The target is a Roadblock/LAMTOR2 domain-containing protein from an Omnitrophica bacterium.

Target sequence: MDENLTPTEIFYKMRNQALNLEPEDIGVHPSKDLKHVYGILMEIGHPDGVVTLIVLADGTVSLYYENGGGLIGAGGEAEVHKAAEEFLKVVEGHHRHFQEAHVGKLPEDGQVLFYVLTYRRGILTGEASETKLGDKTHGLTEVFFAGHNVISELRRIEEFREAE

Starting binder sequence: MSILEKKIKIILKQIVEMALNALAKGSSKFRFLIDQLLTKKKVALTIDLSKYVNNADALIEDIADQYLDKMGSDSISEEEVEELEDIAKKV

This is the structural model for those sequences.
Amino acid sequence: MDENLTPTEIFYKMRNQALNLEPEDIGVHPSKDLKHVYGILMEIGHPDGVVTLIVLADGTVSLYYENGGGLIGAGGEAEVHKAAEEFLKVVEGHHRHFQEAHVGKLPEDGQVLFYVLTYRRGILTGEASETKLGDKTHGLTEVFFAGHNVISELRRIEEFREAE
Amino acid sequence: MSILEKKIKIILKQIVEMALNALAKGSSKFRFLIDQLLTKKKVALTIDLSKYVNNADALIEDIADQYLDKMGSDSISEEEVEELEDIAKKV
Repeated sequence: MDENLTPTEIFYKMRNQALNLEPEDIGVHPSKDLKHVYGILMEIGHPDGVVTLIVLADGTVSLYYENGGGLIGAGGEAEVHKAAEEFLKVVEGHHRHFQEAHVGKLPEDGQVLFYVLTYRRGILTGEASETKLGDKTHGLTEVFFAGHNVISELRRIEEFREAE
Repeated sequence: MSILEKKIKIILKQIVEMALNALAKGSSKFRFLIDQLLTKKKVALTIDLSKYVNNADALIEDIADQYLDKMGSDSISEEEVEELEDIAKKV
């Protein structure tokens, strides 16, 4: 690489790649189970920065931290794969809970942002406080919990590798 | 390190370097090849870019070493060398 990028710049570039993905870039088409959705980003705002989960219909799963850490390639692990498939099905079933909006903002501390990649409606978004999602008082609570199940499996992989 | 492991490491470092260069240029197309390769091989990698600030070569080396460590020397074959060479040609 001719230019050095900061960890945060790489995070933004990886995130933007996902937001700009077309279905043909990852070889996916509408299916019986996923008629509208081919990917989702779930972003969680913390005081230390944003954590972004990316799940795509080609089976790939990645987790990026705004400070430059991440986990890639985990979508092949059986438990991650299962959680990711369920997450996309839940997102598909909730696609009407998301709106067209400006893309690219990051969640503030305590907020969760969703970006849903769709075949026909472009990128749809949703935003809610983490507290309301956790208290089950929001229409996107199921989406949030399904996304957190993926994160939980990814975190088990990270902890196992660090202990080795 | 075996001859095959050395070949794989060289090719993998080329692939990762090309992916980072494409990322720096704002090209979105190449990222999916890396994620799909790792997913197919069931190789989950951790990244810590804070360790490699201003040192892309060290990051590339780390990614290649993690890949080889996960795959193990007994799992490495000429077919994997050919697969990686084919991916490198797509860029």

All structures and changes in binding here are computed, not measured.

Q: Step 1 changes the binder's K to E at position 29, L to V at 38 and A to S at 44. On the target, K29 forms a salt bridge with D25, L38 rests against I72 and G73, and A44 meets A74 while its backbone hydrogen-bonds to R161. Would these substitutions likely compromise the binder's hold relative to the reference, the best design so far?

A: Yes, likely by a wide margin. No reliable binding arrangement emerges. Reversing a charge, shortening a hydrophobic side chain and adding a hydroxyl could each contribute.

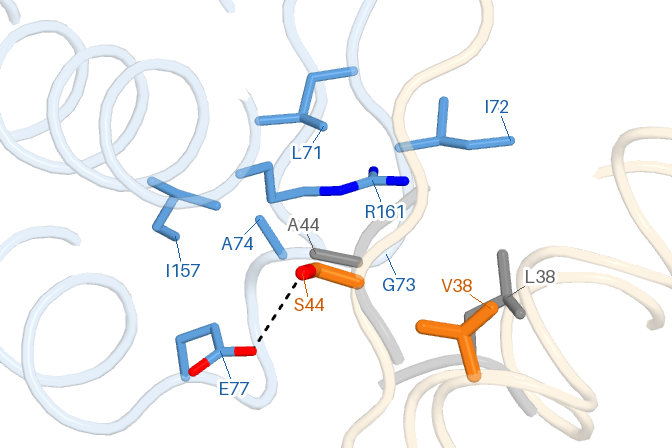
A to S at 44 and L to V at 38 near target I72, A74 and R161, with old side chains gray, new ones orange and target residues blue. Only one of the repeated predictions is pictured each time, with dashes for its possible hydrogen bonds; the text follows the consensus of the predictions, so the two can differ.

Q: Step 2 changes E to S at position 17, K to Q at 42 and D to E at 48. E17 has no steady partner, loop residue K42 lies against target G76, and D48 grazes target G68 and G69. Does the variant retain, exceed or fall short of the reference's predicted binding?

A: It falls far short, and its placement is uncertain. K42 had the clearest contact to lose, but the three effects cannot be separated.

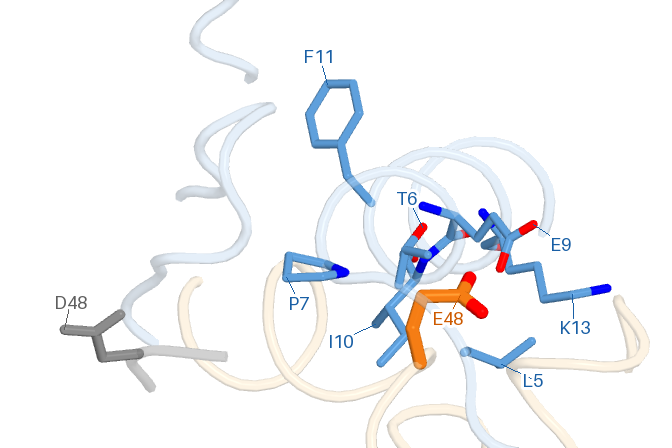
D to E at 48, overlaid on the earlier pose, with target P7, I10 and K13.

Q: Step 3 changes N to D at position 54, a loop site that brushes target N4. True or false: predicted binding changes very little.

A: True. D54 has no steady contact, suggesting that this peripheral site contributes little. The reference keeps N54.

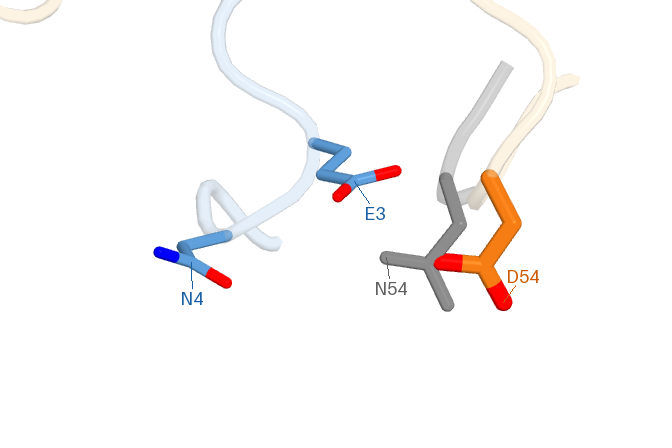
N to D at 54 beside target E3 and N4.

Q: Step 4 changes L to M at position 20, A to G at 44 and N to D at 54. L20, in the first helix, has no regular partner, A44 contacts target A74 and R161, and N54 skims target N4. Is the variant predicted to bind more tightly than the reference?

A: No, far less tightly, with no dependable pose. Since D54 alone made little difference, suspicion falls on the other two, especially the loss of alanine's methyl group.

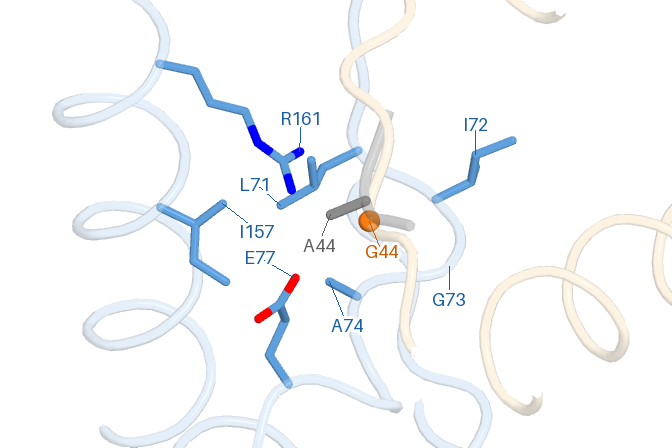
A to G at 44 near target A74 and R161.

Q: Step 5 changes N to I at position 21, K to S at 42 and A to G at 44. N21 makes no lasting contact, while K42 and A44 meet target G76 and A74. Would this likely compromise the hold?

A: Yes, likely severely. The binder cannot be placed with confidence. Trimming two nearby side chains may leave their loop poorly supported, though I21 could also matter.

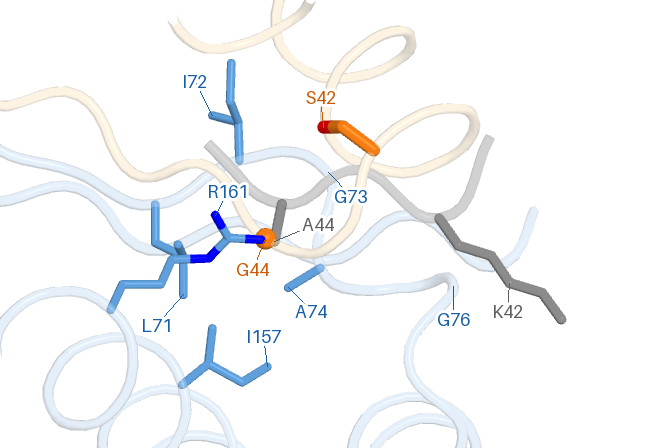
A to G at 44 and K to S at 42, overlaid on the earlier pose, with target A74, G76 and R161.

Q: Step 6 changes only A to E at position 44, the loop residue against target A74 and R161. Does the variant retain, exceed or fall short of the reference's predicted binding?

A: It falls far short, with no trustworthy arrangement. Glutamate might seem a natural partner for R161, but that hydrogen bond uses the binder's backbone. The side chain probably occupies a snug space suited to a methyl group.

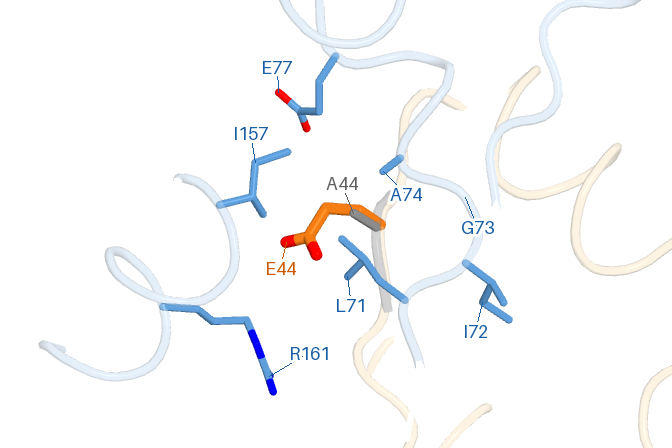
A to E at 44 near target A74, E77 and R161.

Q: Step 7 changes V to H at position 43, in the same loop, where valine lightly touches target I72 and G73. True or false: predicted binding changes very little.

A: False; it deteriorates sharply, and the pose becomes uncertain. Such faint contacts do not explain the loss. Perhaps a larger, polar ring disturbs the loop's shape.

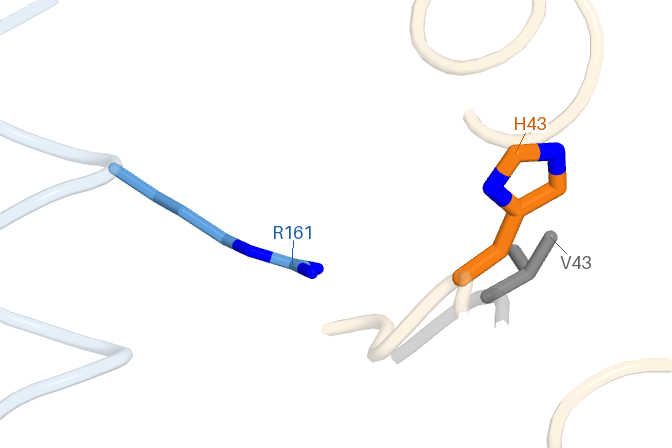
V to H at 43 with target R161.

Q: Step 8 changes N to E at position 21, A to G at 44 and N to D at 55. Of these, only A44 steadily contacts the target, at A74 and R161. Is the variant predicted to bind more tightly?

A: No, much less tightly, without a settled placement. G44 recurs from steps 4 and 5, which implicates it without isolating it.

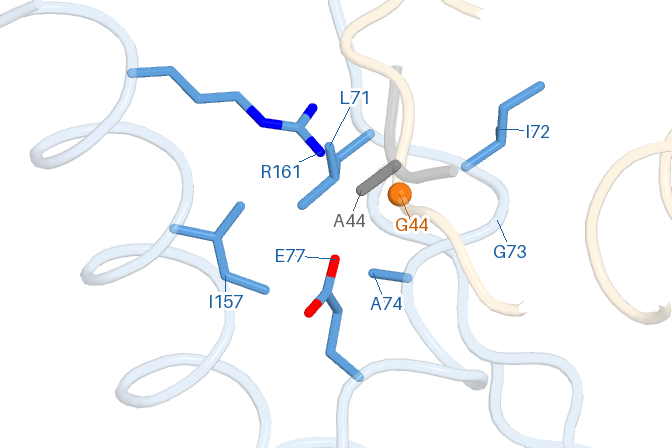
A to G at 44 beside target I72, A74 and R161.

Q: Step 9 changes L to N at position 23, where the first helix leans on target K13, M14 and Q17. Would this likely compromise the hold?

A: Yes, it would probably weaken. N23 has no steady partner, and the interface shifts. Binder A19, L20 and D35 gain contacts, but A24 and R31 lose hydrogen bonds and F32 leaves target I26. Leucine probably suits the nonpolar surface of M14 and its neighbors better than a polar amide does.

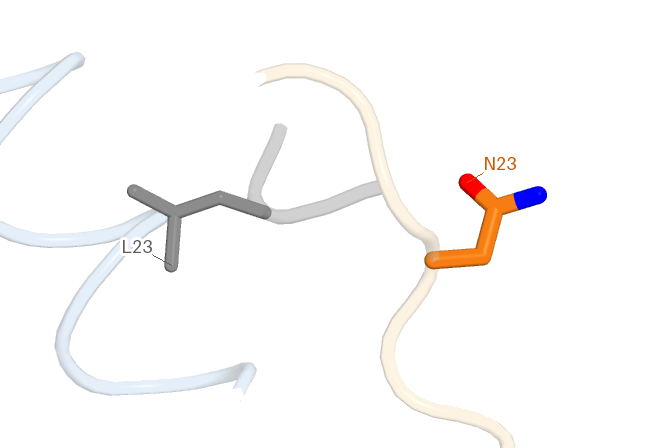
L to N at 23, with the old binder overlaid on the new pose and no target residue close enough to draw.

Q: Step 10 changes D to E at position 35, in the second helix, where aspartate sits against target T60. Does the variant retain, exceed or fall short of the reference's predicted binding?

A: It exceeds it and becomes the reference. E35 keeps the T60 contact and hydrogen-bonds to target Y64, although binder L23 loses touch with target Q17. The extra methylene probably brings the carboxylate within reach of the tyrosine hydroxyl.

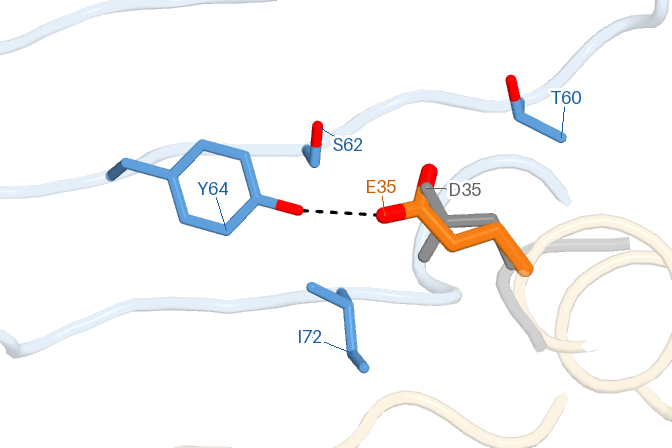
D to E at 35 with target T60, S62 and Y64.

Q: Step 11 changes L to V at position 45, S to E at 50 and K to R at 70. L45 pairs backbones with target I72, S50 grazes target P7 and N67, and K70, in the third helix, lies against the similarly charged target R161. True or false: predicted binding changes very little.

A: False; it improves, and all three substitutions enter the reference. V45 preserves the backbone pairing, E50 rests on P7, and R70 stays beside R161 while forming a salt bridge with target E164. Binder E35 also hydrogen-bonds to target S62, and I47 settles against target G70. The salt bridge and valine's preference for strands may both help, but neither is tested alone.

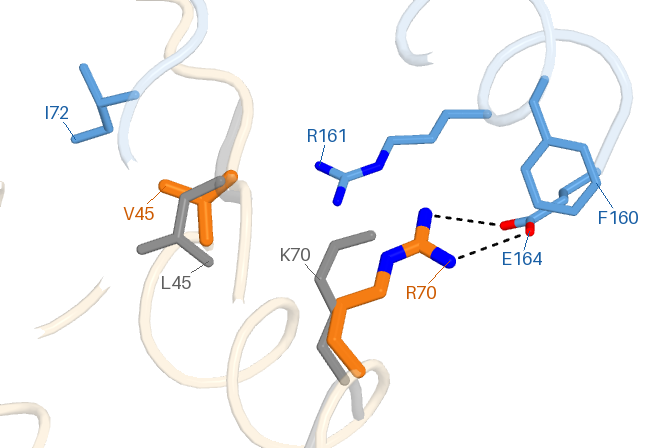
L to V at 45 and K to R at 70 with target I72, R161 and E164.

Q: Step 12 changes A to N at position 44, V to F at 45 and T to F at 46. A44 meets target A74 and R161, V45 pairs with target I72, and T46 skims target G70, L71 and R161. Is the variant predicted to bind more tightly?

A: No, far less tightly, with no credible pose. Enlarging three consecutive side chains may crowd the pairing between binder and target strands.

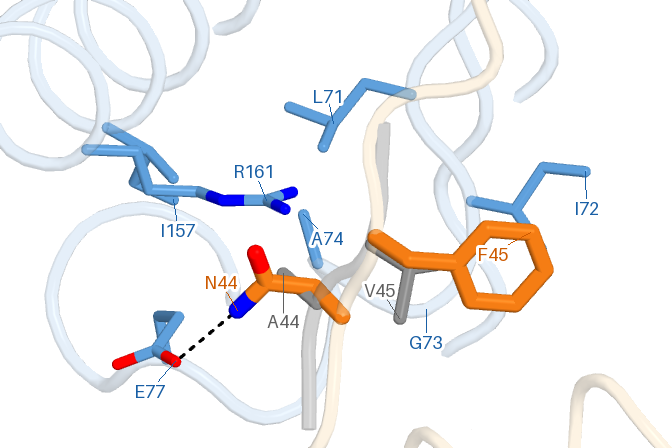
A to N at 44 and V to F at 45 near target I72, A74 and R161.

Q: Step 13 changes K to D at position 42, which lies against target G76. Would this likely compromise the hold?

A: Yes, likely by a great deal, leaving the placement unresolved. Lysine's length and positive charge may suit a site near the target's acidic E77. Glutamine and serine, tried earlier alongside other substitutions, also lack that combination.

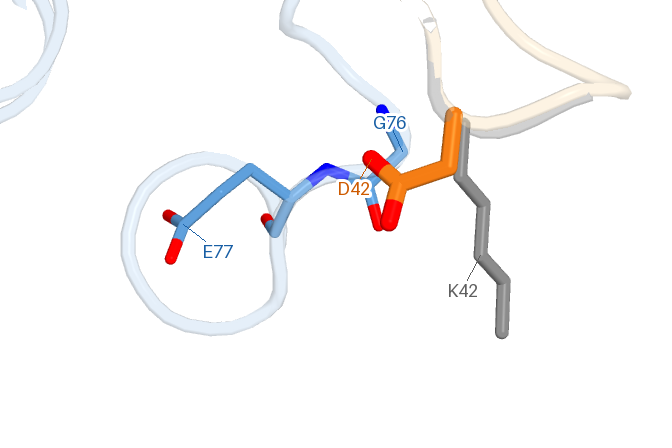
K to D at 42 beside target G76 and E77.

Q: Step 14 changes L to W at position 49, just beyond the binder's strand. L49 contacts target P7, I10 and G68, and pairs backbones with G68. Does the variant retain, exceed or fall short of the reference's predicted binding?

A: It exceeds it and becomes the reference. W49 keeps those interactions and also reaches target M1, while binder E35 rests against target T60. The broad indole ring probably covers more of this hydrophobic patch.

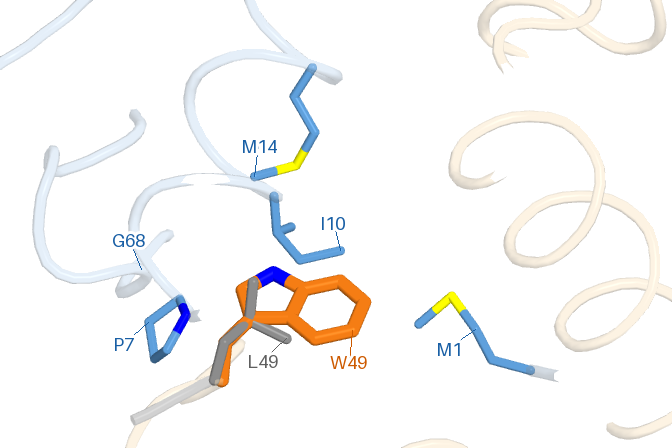
L to W at 49 with target M1, P7, I10 and G68.

Q: Step 15 changes F to D at position 32, Q to E at 36 and E to D at 50. On the target, F32 now nestles among Q17, A18, I54 and L56; Q36 touches T60 and hydrogen-bonds to D58 and the I26 backbone; and E50 meets P7. True or false: predicted binding changes very little.

A: False; it deteriorates greatly. D32 and E36 have no steady partners, and D50 moves to target G68. Binder R31 and I34 find new contacts, but E35 leaves T60, W49 loses its backbone bond and R70 its salt bridge. Aspartate probably suits the hydrophobic site poorly, and glutamate cannot donate hydrogen bonds as glutamine does, though their effects are not separated.

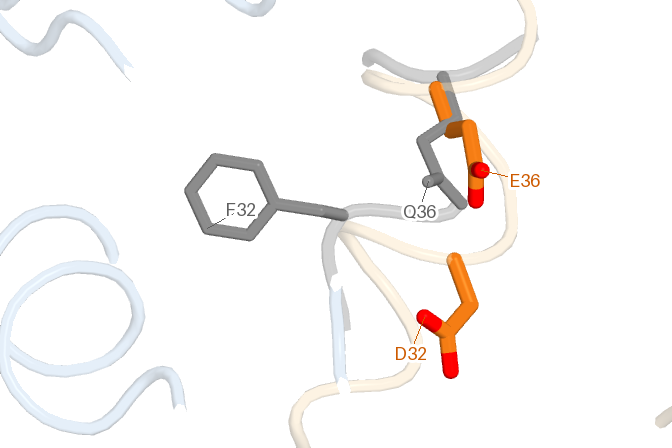
F to D at 32 and Q to E at 36, with the old binder overlaid on the new pose and no target residue close enough to draw.

Q: Step 16 changes R to Q at position 31. This loop arginine lies along target Q17, N20 and L21, hydrogen-bonds to the N20 backbone and forms a salt bridge with target D25. Is the variant predicted to bind more tightly?

A: No, less tightly. Q31 instead touches target M14 and hydrogen-bonds to Y64, while binder K29 takes over the D25 salt bridge. That exchange apparently cannot replace arginine's combination of reach, charge and hydrogen bonding.

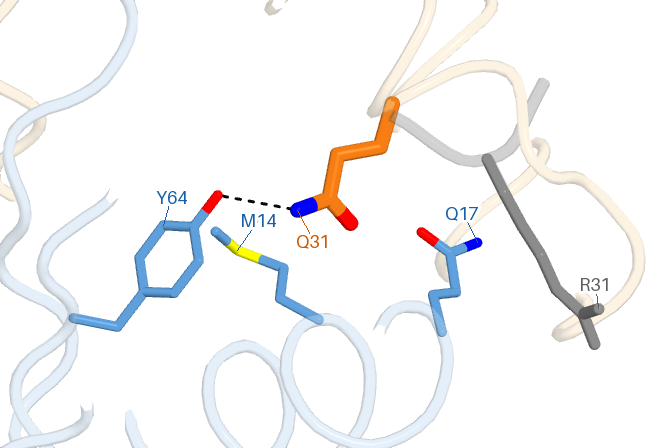
R to Q at 31, with the old binder overlaid on the new pose, near target M14, Q17 and Y64.

Q: Step 17 changes only A to G at position 44, where alanine contacts target A74 and hydrogen-bonds to R161. Would this likely compromise the hold?

A: Yes, likely severely. The backbone bond survives, but the A74 contact disappears, as does binder Q36's bond to the target I26 backbone. Alanine probably fits between extremes: glycine leaves a gap and loosens the loop, while serine, asparagine and glutamate add bulk and polarity.

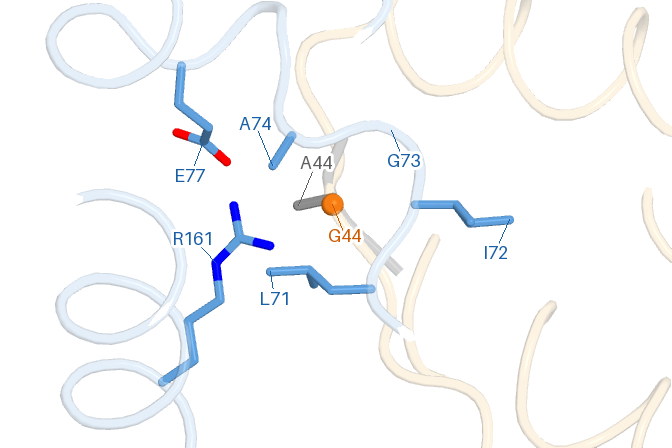
A to G at 44 with target A74, E77 and R161.

Q: Step 18 changes V to I at position 53, a loop residue against target P7. Does the variant retain, exceed or fall short of the reference's predicted binding?

A: It falls short. I53 still touches P7, so the contacts do not explain the decline.

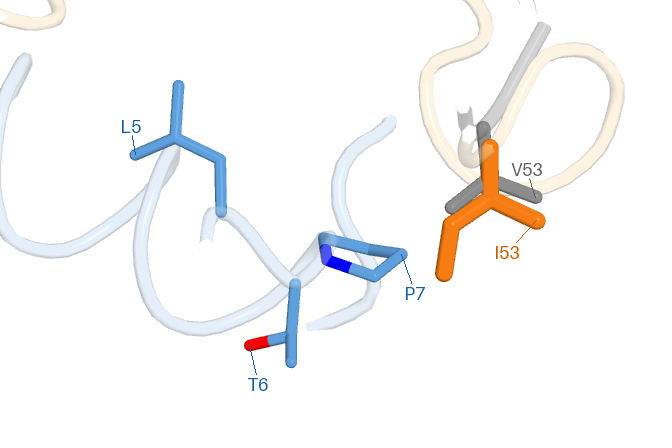
V to I at 53 near target L5, T6 and P7.

The best design is the reference from step 14, with far better predicted binding than the start. It carries D to E at 35, L to V at 45, L to W at 49, S to E at 50 and K to R at 70.

Final binder sequence: MSILEKKIKIILKQIVEMALNALAKGSSKFRFLIEQLLTKKKVAVTIDWEKYVNNADALIEDIADQYLDRMGSDSISEEEVEELEDIAKKV

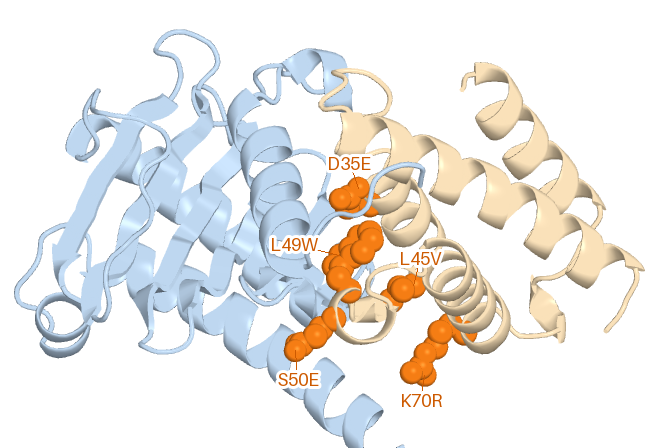
The final complex, with the target pale blue, the binder pale orange and side chains that differ from the start as orange spheres.

For this target, the predictions favor a binder whose backbone at positions 45, 47 and 49 pairs with target I72, G70 and G68. Entering that strand, they favor lysine at 42, valine at 43 and especially alanine at 44. Beyond it, they favor a large aromatic at 49 over target M1, P7 and I10, and valine at 53.

Elsewhere, they favor hydrophobic L23 against target M14, long, positive R31 beside target D25, and E35 reaching target Y64. Hydrophobic F32, hydrogen-bonding Q36 and the trio of V45, E50 and R70 are supported only by combined substitutions. The predictions argue against shrinking or enlarging A44, introducing acid at 42 or at 32 and 36 together, making position 23 polar, and crowding the paired strand.